# Reshaping a nanobody against the relaxase MbeA

The target, from the bacterial DNA relaxase MbeA, had the sequence: MIVKIHSRGAGSGSGPVDYLLGKDRQRSDARVLRGDAERTRELIDGCDFARAYTSGVLSFQEADIAEPEKARLMDEWEQTLMTGLDKDQYACLWVEHQDKGRLELNFVIPNIELQSGKRLQPYFDRADRPRVNAWQTLTNDRLGAIRDRIPPPAYAGQ

The starting nanobody had the sequence: QVQLQQSGGGLVQAGGSLRLSCAASGRTTSGYVNGWFRQAPGKEREFVGGIILVLDRTTYADSVRGRFTISRDDAKATVYLQMNSLKPEDTAVYYCATGKFSDWRNRGRGKNIWGQGTQVTVSS

Folding the sequences together gives this model.
Amino acid sequence: MIVKIHSRGAGSGSGPVDYLLGKDRQRSDARVLRGDAERTRELIDGCDFARAYTSGVLSFQEADIAEPEKARLMDEWEQTLMTGLDKDQYACLWVEHQDKGRLELNFVIPNIELQSGKRLQPYFDRADRPRVNAWQTLTNDRLGAIRDRIPPPAYAGQ
Amino acid sequence: QVQLQQSGGGLVQAGGSLRLSCAASGRTTSGYVNGWFRQAPGKEREFVGGIILVLDRTTYADSVRGRFTISRDDAKATVYLQMNSLKPEDTAVYYCATGKFSDWRNRGRGKNIWGQGTQVTVSS
Repeated sequence: MIVKIHSRGAGSGSGPVDYLLGKDRQRSDARVLRGDAERTRELIDGCDFARAYTSGVLSFQEADIAEPEKARLMDEWEQTLMTGLDKDQYACLWVEHQDKGRLELNFVIPNIELQSGKRLQPYFDRADRPRVNAWQTLTNDRLGAIRDRIPPPAYAGQ
Repeated sequence: QVQLQQSGGGLVQAGGSLRLSCAASGRTTSGYVNGWFRQAPGKEREFVGGIILVLDRTTYADSVRGRFTISRDDAKATVYLQMNSLKPEDTAVYYCATGKFSDWRNRGRGKNIWGQGTQVTVSS
């Protein structure tokens, strides 16, 4: 699994939302996992900032993973990225793509702190990259351990 | 060309109640936030309360919390300010505004669209 945070984030909310789901919301192999597409678009359009949103992807080599694991990854990523915020202080749209035979978990966050109405900056590369890299490493170790959890049948006393 | 039409003000005795209305007129949607402000004679305009429309989420100034309630009717494109337990200190011209998030608590700066104002007078 690889985390990528996109350098883009300017423009209207229709840009990222229409890309992820299609203009008519009928993009093949796309599924909303969390959040609301129209609410996310409206929150982005409500921002009066040069960078109105933050977006990225959790990219997998696997074609799919278990639904409980998707839920866990989304929770852990939000806690890693929005450290110190309550869930009612931000909005996060999650959209699954599977169109290239690989799982992608895409996220879009309006750059607004919902309690104060002030600008939110979920990611600043110089400050936040070490934390994101650590989470990615730990997550990959856990995903590898889950795959390898069934022990060899020959020896139980190790 | 969104215009905000205000109504519901007037004279009331202390301890009384009023309900102010702020209706979007014309063809456009209201903004992303709706705010209520007030200005007493000789004072600066102050924030009273507001709502993030897409979330139905309200916030209030400390001076009115527990006495004032913001509500809405989307079918009428209208936001309400219910004012209970009114005090003489609540006497002011009340303004509604709509706009973007950047100045939602701002005292009228930025690109907000403003209503015409409604006089509220609370007698002792």

The site on the target combined a helical stretch (Arg39, Arg41, Glu42, Leu43, Asp45, Gly46), the loop following it (Cys47, Asp48, Phe49) and a second loop (Ile112 and Leu114 to Lys118). Residues are numbered sequentially along each chain, without an antibody scheme, and all edits were to the binder. Every structure and outcome described here was computed rather than measured.

## 1. Y32L, V54T and L55T

In CDR1, Tyr32 lay against target Glu42, Asp45 and Gly46. In CDR2, Val54 touched target Arg39, Glu42 and Leu43, and Leu55 touched target Leu43 and Leu114. Compared with the starting design, the variant showed a large loss of predicted affinity. It had no reliable pose, perhaps because polar threonines suited the target's leucines poorly.

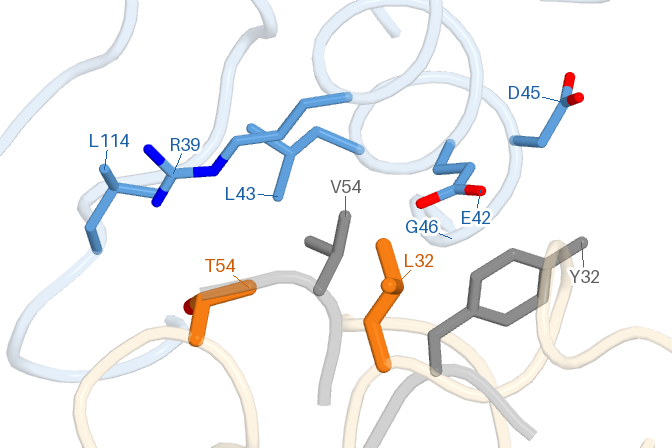
Y32L and V54T near target Arg39, Glu42, Leu43, Asp45 and Gly46, with old side chains gray, new ones orange and target residues blue. Each close-up shows one of several predicted models, with close polar atoms joined by dashes; the text follows the consensus of the predictions, so the two can differ.

## 2. Y32K and W104T

This round changed Tyr32, on the target helix, and CDR3's Trp104, which only grazed target Ser116. The pair was predicted to be highly unfavorable for binding. No dependable placement emerged; losing two aromatic rings may have unsettled the binder's loops.

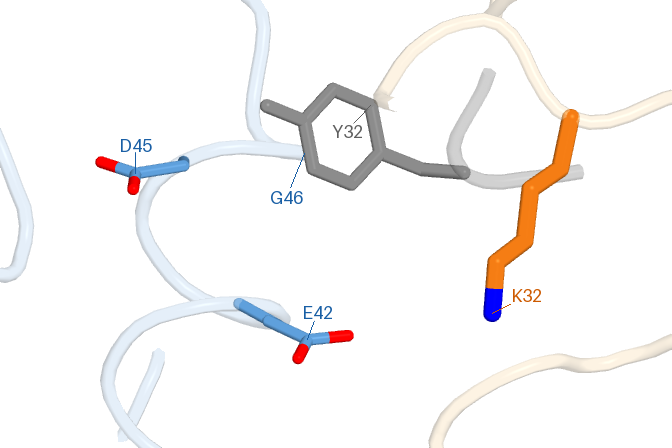
Y32K near target Glu42, Asp45 and Gly46, with the variant laid onto the earlier design's pose.

## 3. R57P, D103N and R105L

Arg57 in CDR2 hydrogen-bonded to the backbone of target Asp88. In CDR3, Asp103 had no lasting contact and Arg105 brushed target Gln115. The modelled grip tightened, and this became the best design so far.

The pose shifted. Asn103 hydrogen-bonded to target Asp48, which an aspartate would probably have repelled, while Leu105 rested on target Ser116 and Gly117. Pro57 made no steady contact. Binder Ser30 gained hydrogen bonds to target Arg41 and Asp45, as binder Tyr32 left target Asp45 and Gly46, and binder Ile52 left target Leu114.

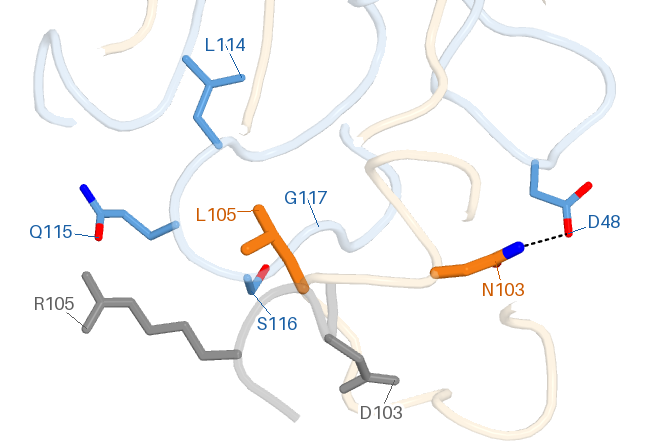
R105L and D103N near target Asp48 and Leu114 to Gly117, with the old binder laid onto the new pose.

## 4. G31S, F101I and N106R

Gly31 skimmed the target helix. Phe101 packed against target Leu43, Gly46 and Ile112, sharing a backbone hydrogen bond with that glycine. Asn106 bonded to the backbone of target Gly117 and touched target Lys118. The variant was a much weaker predicted hit than the best design so far. Without a trustworthy pose, the cause could not be located.

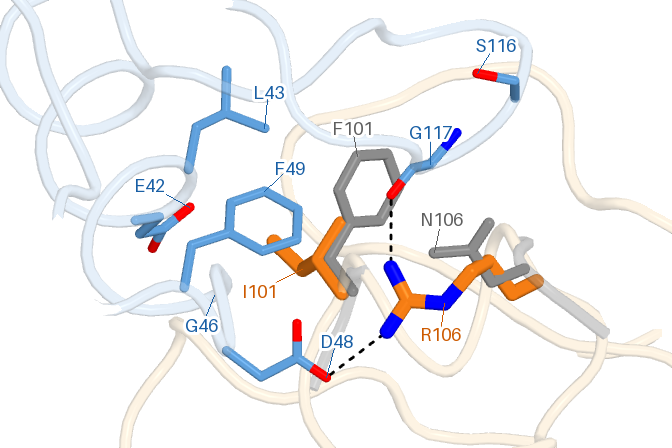
F101I and N106R near target Leu43, Gly46, Asp48 and Gly117.

## 5. F101I, N106R and G110D

The same edits to Phe101 and Asn106 were combined with one to Gly110, a CDR3 residue without steady contact. The changes seemed to help predicted binding and were carried forward.

Ile101 kept the backbone bond to target Gly46. Arg106 kept the bond to target Gly117 and added a salt bridge to target Asp48, whose hydrogen bond passed from binder Asn103 to Ser102. Asp110 made no lasting contact. The contrast with round 4 suggested that G31S had hurt, that G110D helped indirectly, or both.

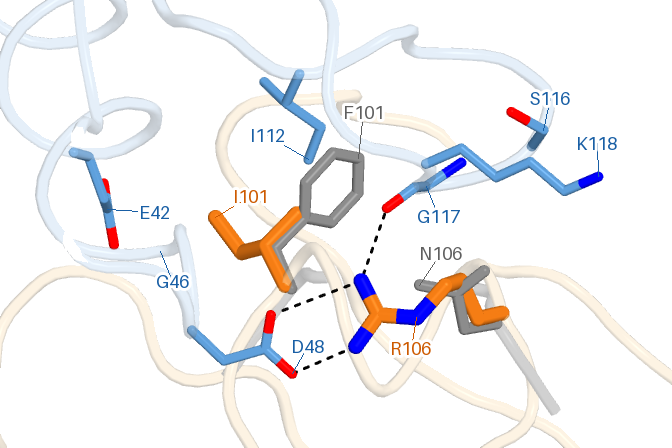
F101I and N106R near target Gly46, Asp48, Ile112, Gly117 and Lys118.

## 6. S30Q, Y32F and L55F

Ser30 hydrogen-bonded to target Arg41 and Asp45, Tyr32 no longer had a steady contact, and Leu55 touched target Leu114. Judged against the best design so far, the variant's predicted hold was looser. Gln30 lost the bond to target Asp45, Phe55 exchanged target Leu114 for Arg39, and Phe32 gained nothing. The larger side chains at 30 and 55 probably fitted less well.

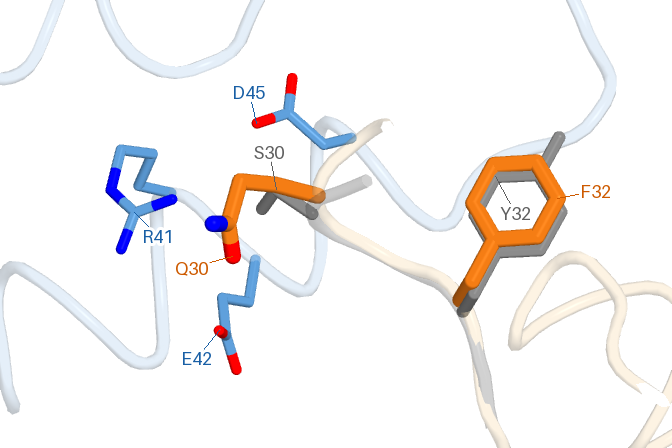
S30Q and Y32F near target Arg41, Glu42 and Asp45.

## 7. V54Q, K100Y and N103Y

Val54 lay on target Arg39, Glu42 and Leu43, with a backbone bond to the arginine. Lys100 bonded to the backbone of target Asp45 and touched target Gly46 and Asp48, which Asn103 only brushed. Computed affinity fell sharply. No convincing pose was found; added bulk and the loss of a positive charge beside two target aspartates were plausible causes.

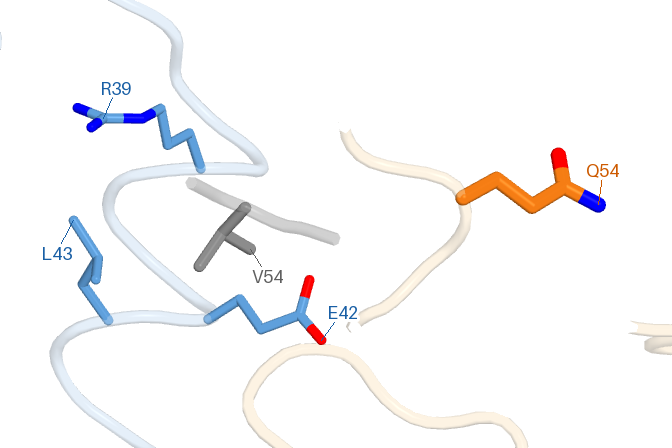
V54Q near target Arg39, Glu42 and Leu43, with the variant laid onto the earlier design's pose.

## 8. S102T and L105V

Ser102 bonded to the backbone of target Gly46 and Asp48 and to the Asp48 side chain, and touched target Ile112. Leu105 lay on target Leu114 and Gly117. The edits were strongly unfavorable for predicted binding.

Thr102 retained the backbone bonds and added packing on target Cys47 and Phe49, but lost the side-chain bond. The shorter Val105 touched target Ser116 instead of Leu114. These modest changes did not fully explain so large a decline.

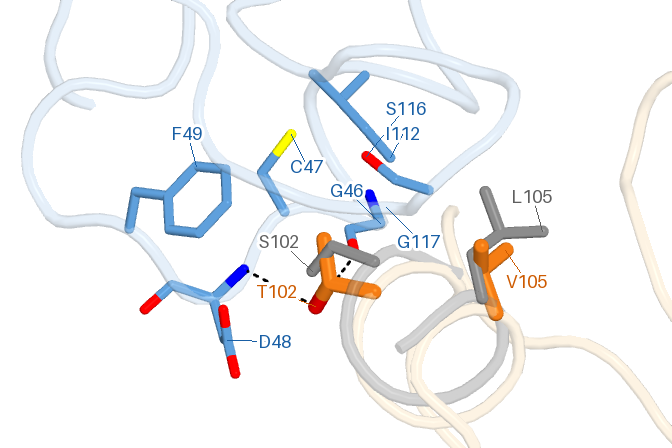
S102T and L105V near target Gly46 to Phe49, Ile112, Ser116 and Gly117.

## 9. G31A, K100R, L105F and R106H

Gly31 skimmed the target helix, Lys100 lay by target Asp45 and Asp48, Leu105 covered target Leu114 and Gly117, and Arg106 formed the salt bridge. The predicted grip loosened greatly, and the model found no reliable pose. A short, mostly neutral histidine would replace arginine poorly, though any of these edits could have contributed.

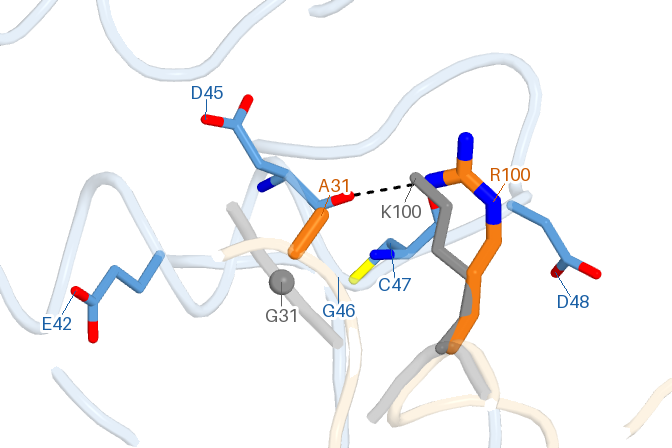
K100R and G31A near target Glu42 and Asp45 to Asp48.

## 10. I101F and R106K

Ile101 touched target Leu43 and Gly46, while Arg106 linked target Asp48 to Gly117 and Lys118. The variant was a weaker predicted hit than the best design so far.

Phe101 kept its backbone bond and reached target Ile112 and Leu114, but Lys106 merely grazed the second target loop. Target Asp48 lost its salt bridge and bonded to binder Asn103 instead of Ser102. Lysine apparently could not reproduce arginine's several bonding directions.

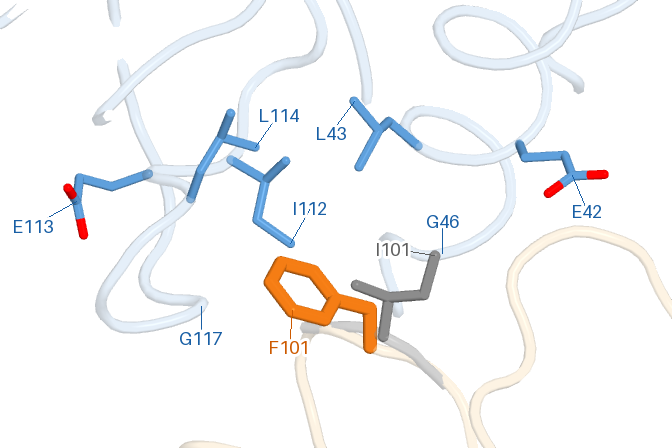
I101F near target Leu43, Gly46, Ile112 and Leu114.

## 11. S30R, L55Y and R106Y

Ser30 joined target Arg41 and Asp45, Leu55 touched target Leu114, and Arg106 paired with target Asp48. The changes appeared to hurt predicted binding badly. No credible pose remained. Tyrosine could not form the salt bridge, and Arg30 might have repelled target Arg41.

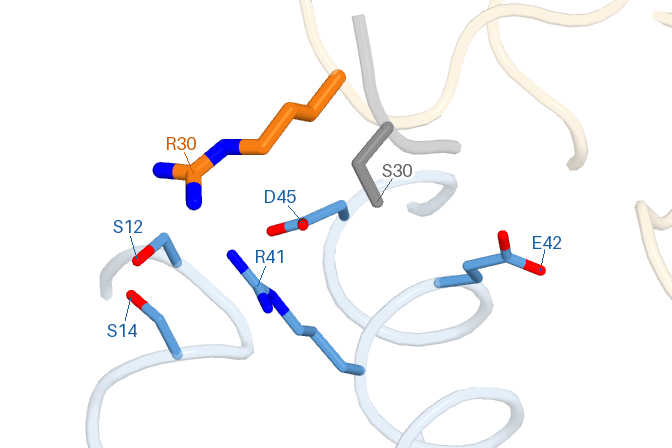
S30R near target Arg41, Glu42 and Asp45.

## 12. L55W and S102Q

Leu55 rested on target Leu114, and Ser102 bonded to target Gly46 and Asp48. The modelled hold was looser than that of the best design so far.

Trp55 lay on target Arg39 and Leu43 instead. Gln102 added packing on target Cys47 and Phe49 but lost the bond to the target Asp48 side chain, whose salt bridge passed from binder Arg106 to Lys100. The extra bulk seemingly rearranged a polar network without improving it.

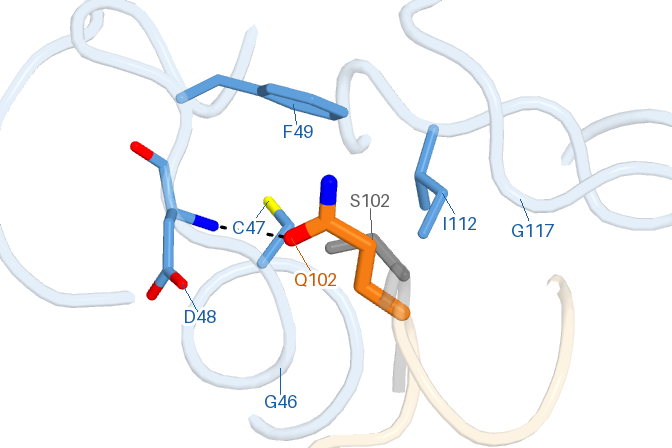
S102Q near target Gly46 to Phe49, Ile112 and Gly117.

## 13. S30T, K100R and S102T

Ser30 bonded to target Arg41 and Asp45, while Lys100 and Ser102 engaged the target between Asp45 and Asp48. The variant showed a loss of predicted affinity.

Thr30 lost both hydrogen bonds, a likely cost, and Arg100 no longer touched target Gly46. Binder Arg106 left target Lys118. Thr102 preserved the serine's bonds this time, hinting that L105V had contributed to the steeper fall in round 8.

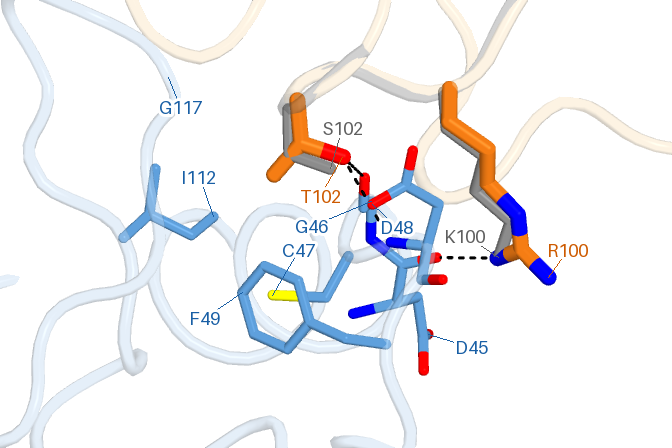
S102T and K100R near target Asp45 to Phe49 and Ile112.

## 14. S30G, G31S and L105F

Ser30 and Gly31 faced the target helix, and Leu105 lay on target Leu114 and Gly117. The combination was predicted to be very unfavorable for binding, and gave no dependable pose. Glycine removed the bonding hydroxyl at 30, and a side chain at 31 may have crowded the helix or strained CDR1.

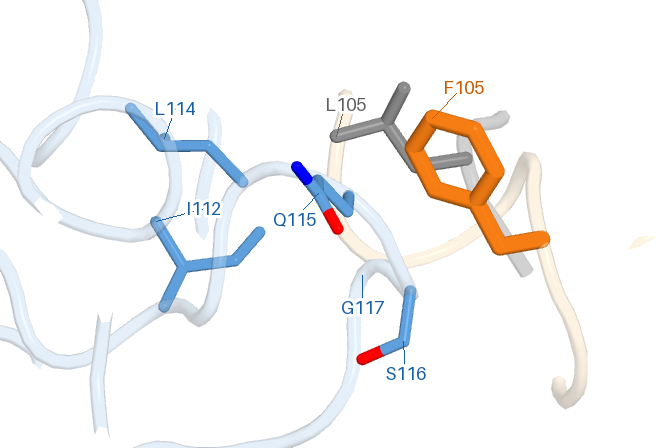
L105F near target Ile112 and Leu114 to Gly117.

## 15. K100I, I101V, S102Q and L105M

Lys100, Ile101 and Ser102 all bonded to the target backbone around Gly46, while Leu105 packed on the second target loop. The computed grip slackened greatly. No reliable placement was found, perhaps because so much of the central contact changed at once, including the lysine's charge.

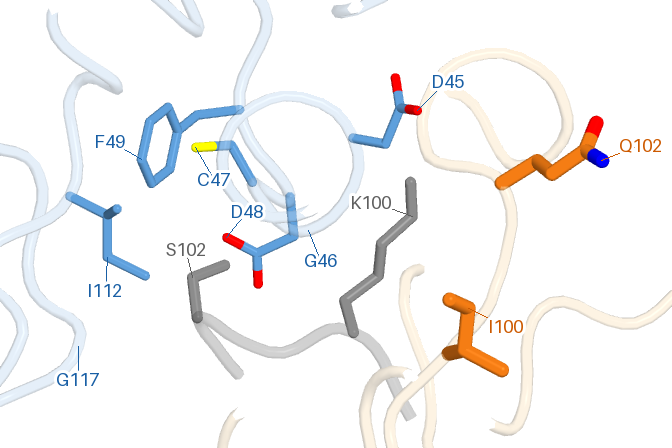
S102Q and K100I near target Asp45 to Phe49, with the variant laid onto the earlier design's pose.

## 16. V33A and R109E

Neither Val33 in CDR1 nor Arg109 in CDR3 touched the target steadily. The variant was a stronger predicted hit and became the best design so far. The new residues also made no steady contact, and binder Ile101 lost target Leu43. Contacts thus offered no explanation; loop shape or overall charge may have mattered.

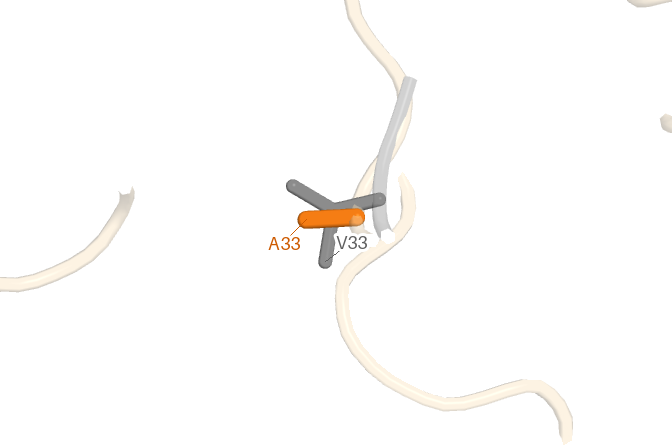
V33A, with no target residue close enough to be drawn.

## 17. S30T, L53V, I101P and L105F

Ser30 bonded to target Arg41 and Asp45, and Leu53 in CDR2 now covered target Arg39, Glu42 and Leu43. Ile101 shared its backbone bond with target Gly46, and Leu105 touched target Leu114 and Gly117. The changes seemed to damage predicted binding severely. No convincing pose emerged. Proline lacks an amide hydrogen and restricts the backbone, so it may have disrupted the pairing with target Gly46.

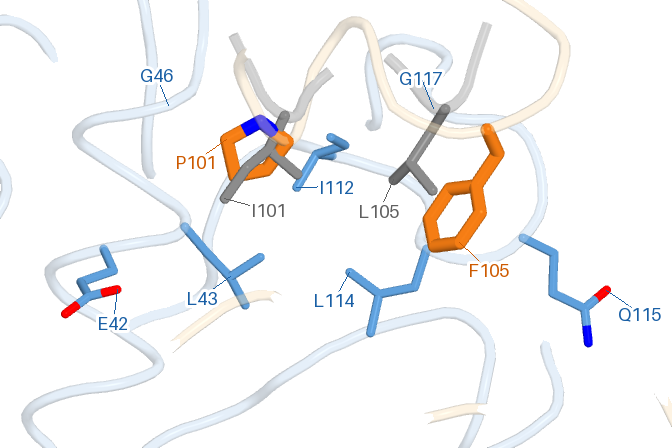
L105F and I101P near target Leu43, Gly46, Leu114 and Gly117.

## 18. T29S, Y32N, P57S and N112L

Thr29 and Tyr32 in CDR1, Pro57 in CDR2 and Asn112 in CDR3 all lacked steady target contacts. The variant's predicted hold was firmer than that of the best design so far, and the edits were kept.

None of the new residues engaged the target steadily. Binder Leu53 left the helix, while binder Val54 regained its packing on target Arg39 and Glu42 and its backbone bond to the arginine. The benefit was probably indirect, through loop positioning.

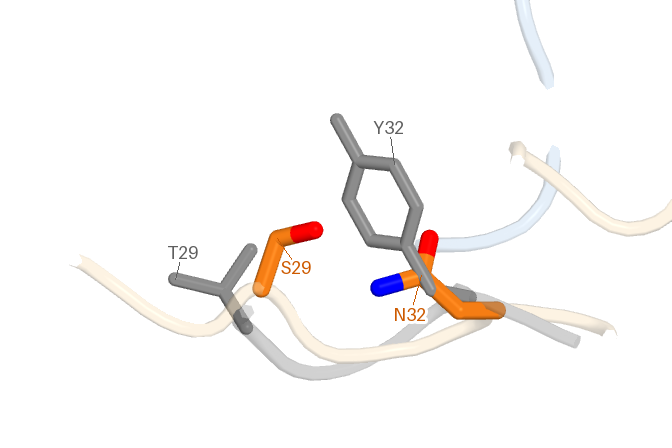
T29S and Y32N, with no target residue close enough to be drawn.

## What the predictions favor

The design from round 18 was the best overall, with a confidently modelled interface and far better predicted binding than the start. It carried T29S, Y32N, V33A, R57S, F101I, D103N, R105L, N106R, R109E, G110D and N112L.

Its sequence was: QVQLQQSGGGLVQAGGSLRLSCAASGRTSSGNANGWFRQAPGKEREFVGGIILVLDSTTYADSVRGRFTISRDDAKATVYLQMNSLKPEDTAVYYCATGKISNWLRRGEDKLIWGQGTQVTVSS

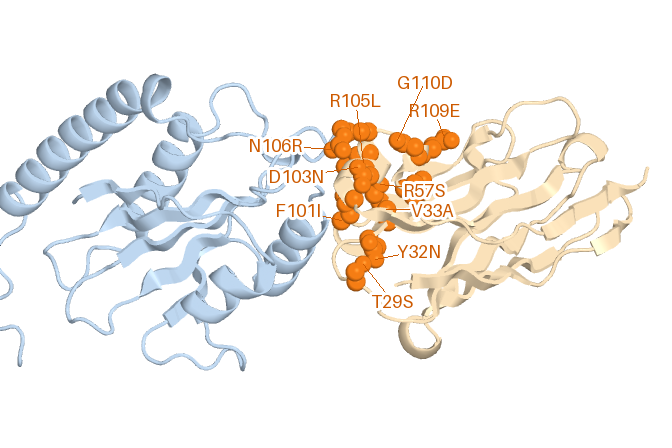
The final complex, with the target pale blue, the binder pale orange and side chains that differ from the start shown as orange spheres.

Because edits came in groups, individual preferences remained inferences. The predictions favored a CDR3 bonded to the target backbone from Asp45 to Asp48, with positively charged Lys100, hydrophobic Ile101 and small, polar Ser102. Neutral Asn103 suited target Asp48. Leu105 and Arg106 held the second target loop at Gly117, although the arginine's salt bridge was absent from the final model. On the target helix, the predictions favored Ser30 between target Arg41 and Asp45, and medium aliphatic side chains at binder positions 54 and 55, against target Arg39, Glu42, Leu43 and Leu114.

Binder positions without steady contact, such as 33, 57, 109 and 110, left room for change. The predictions argued against replacing the binder's Ser30, Gly31, Lys100 or Arg106, against enlarging Ser102 or placing proline at 101, and against aromatic rings at 55 or 105.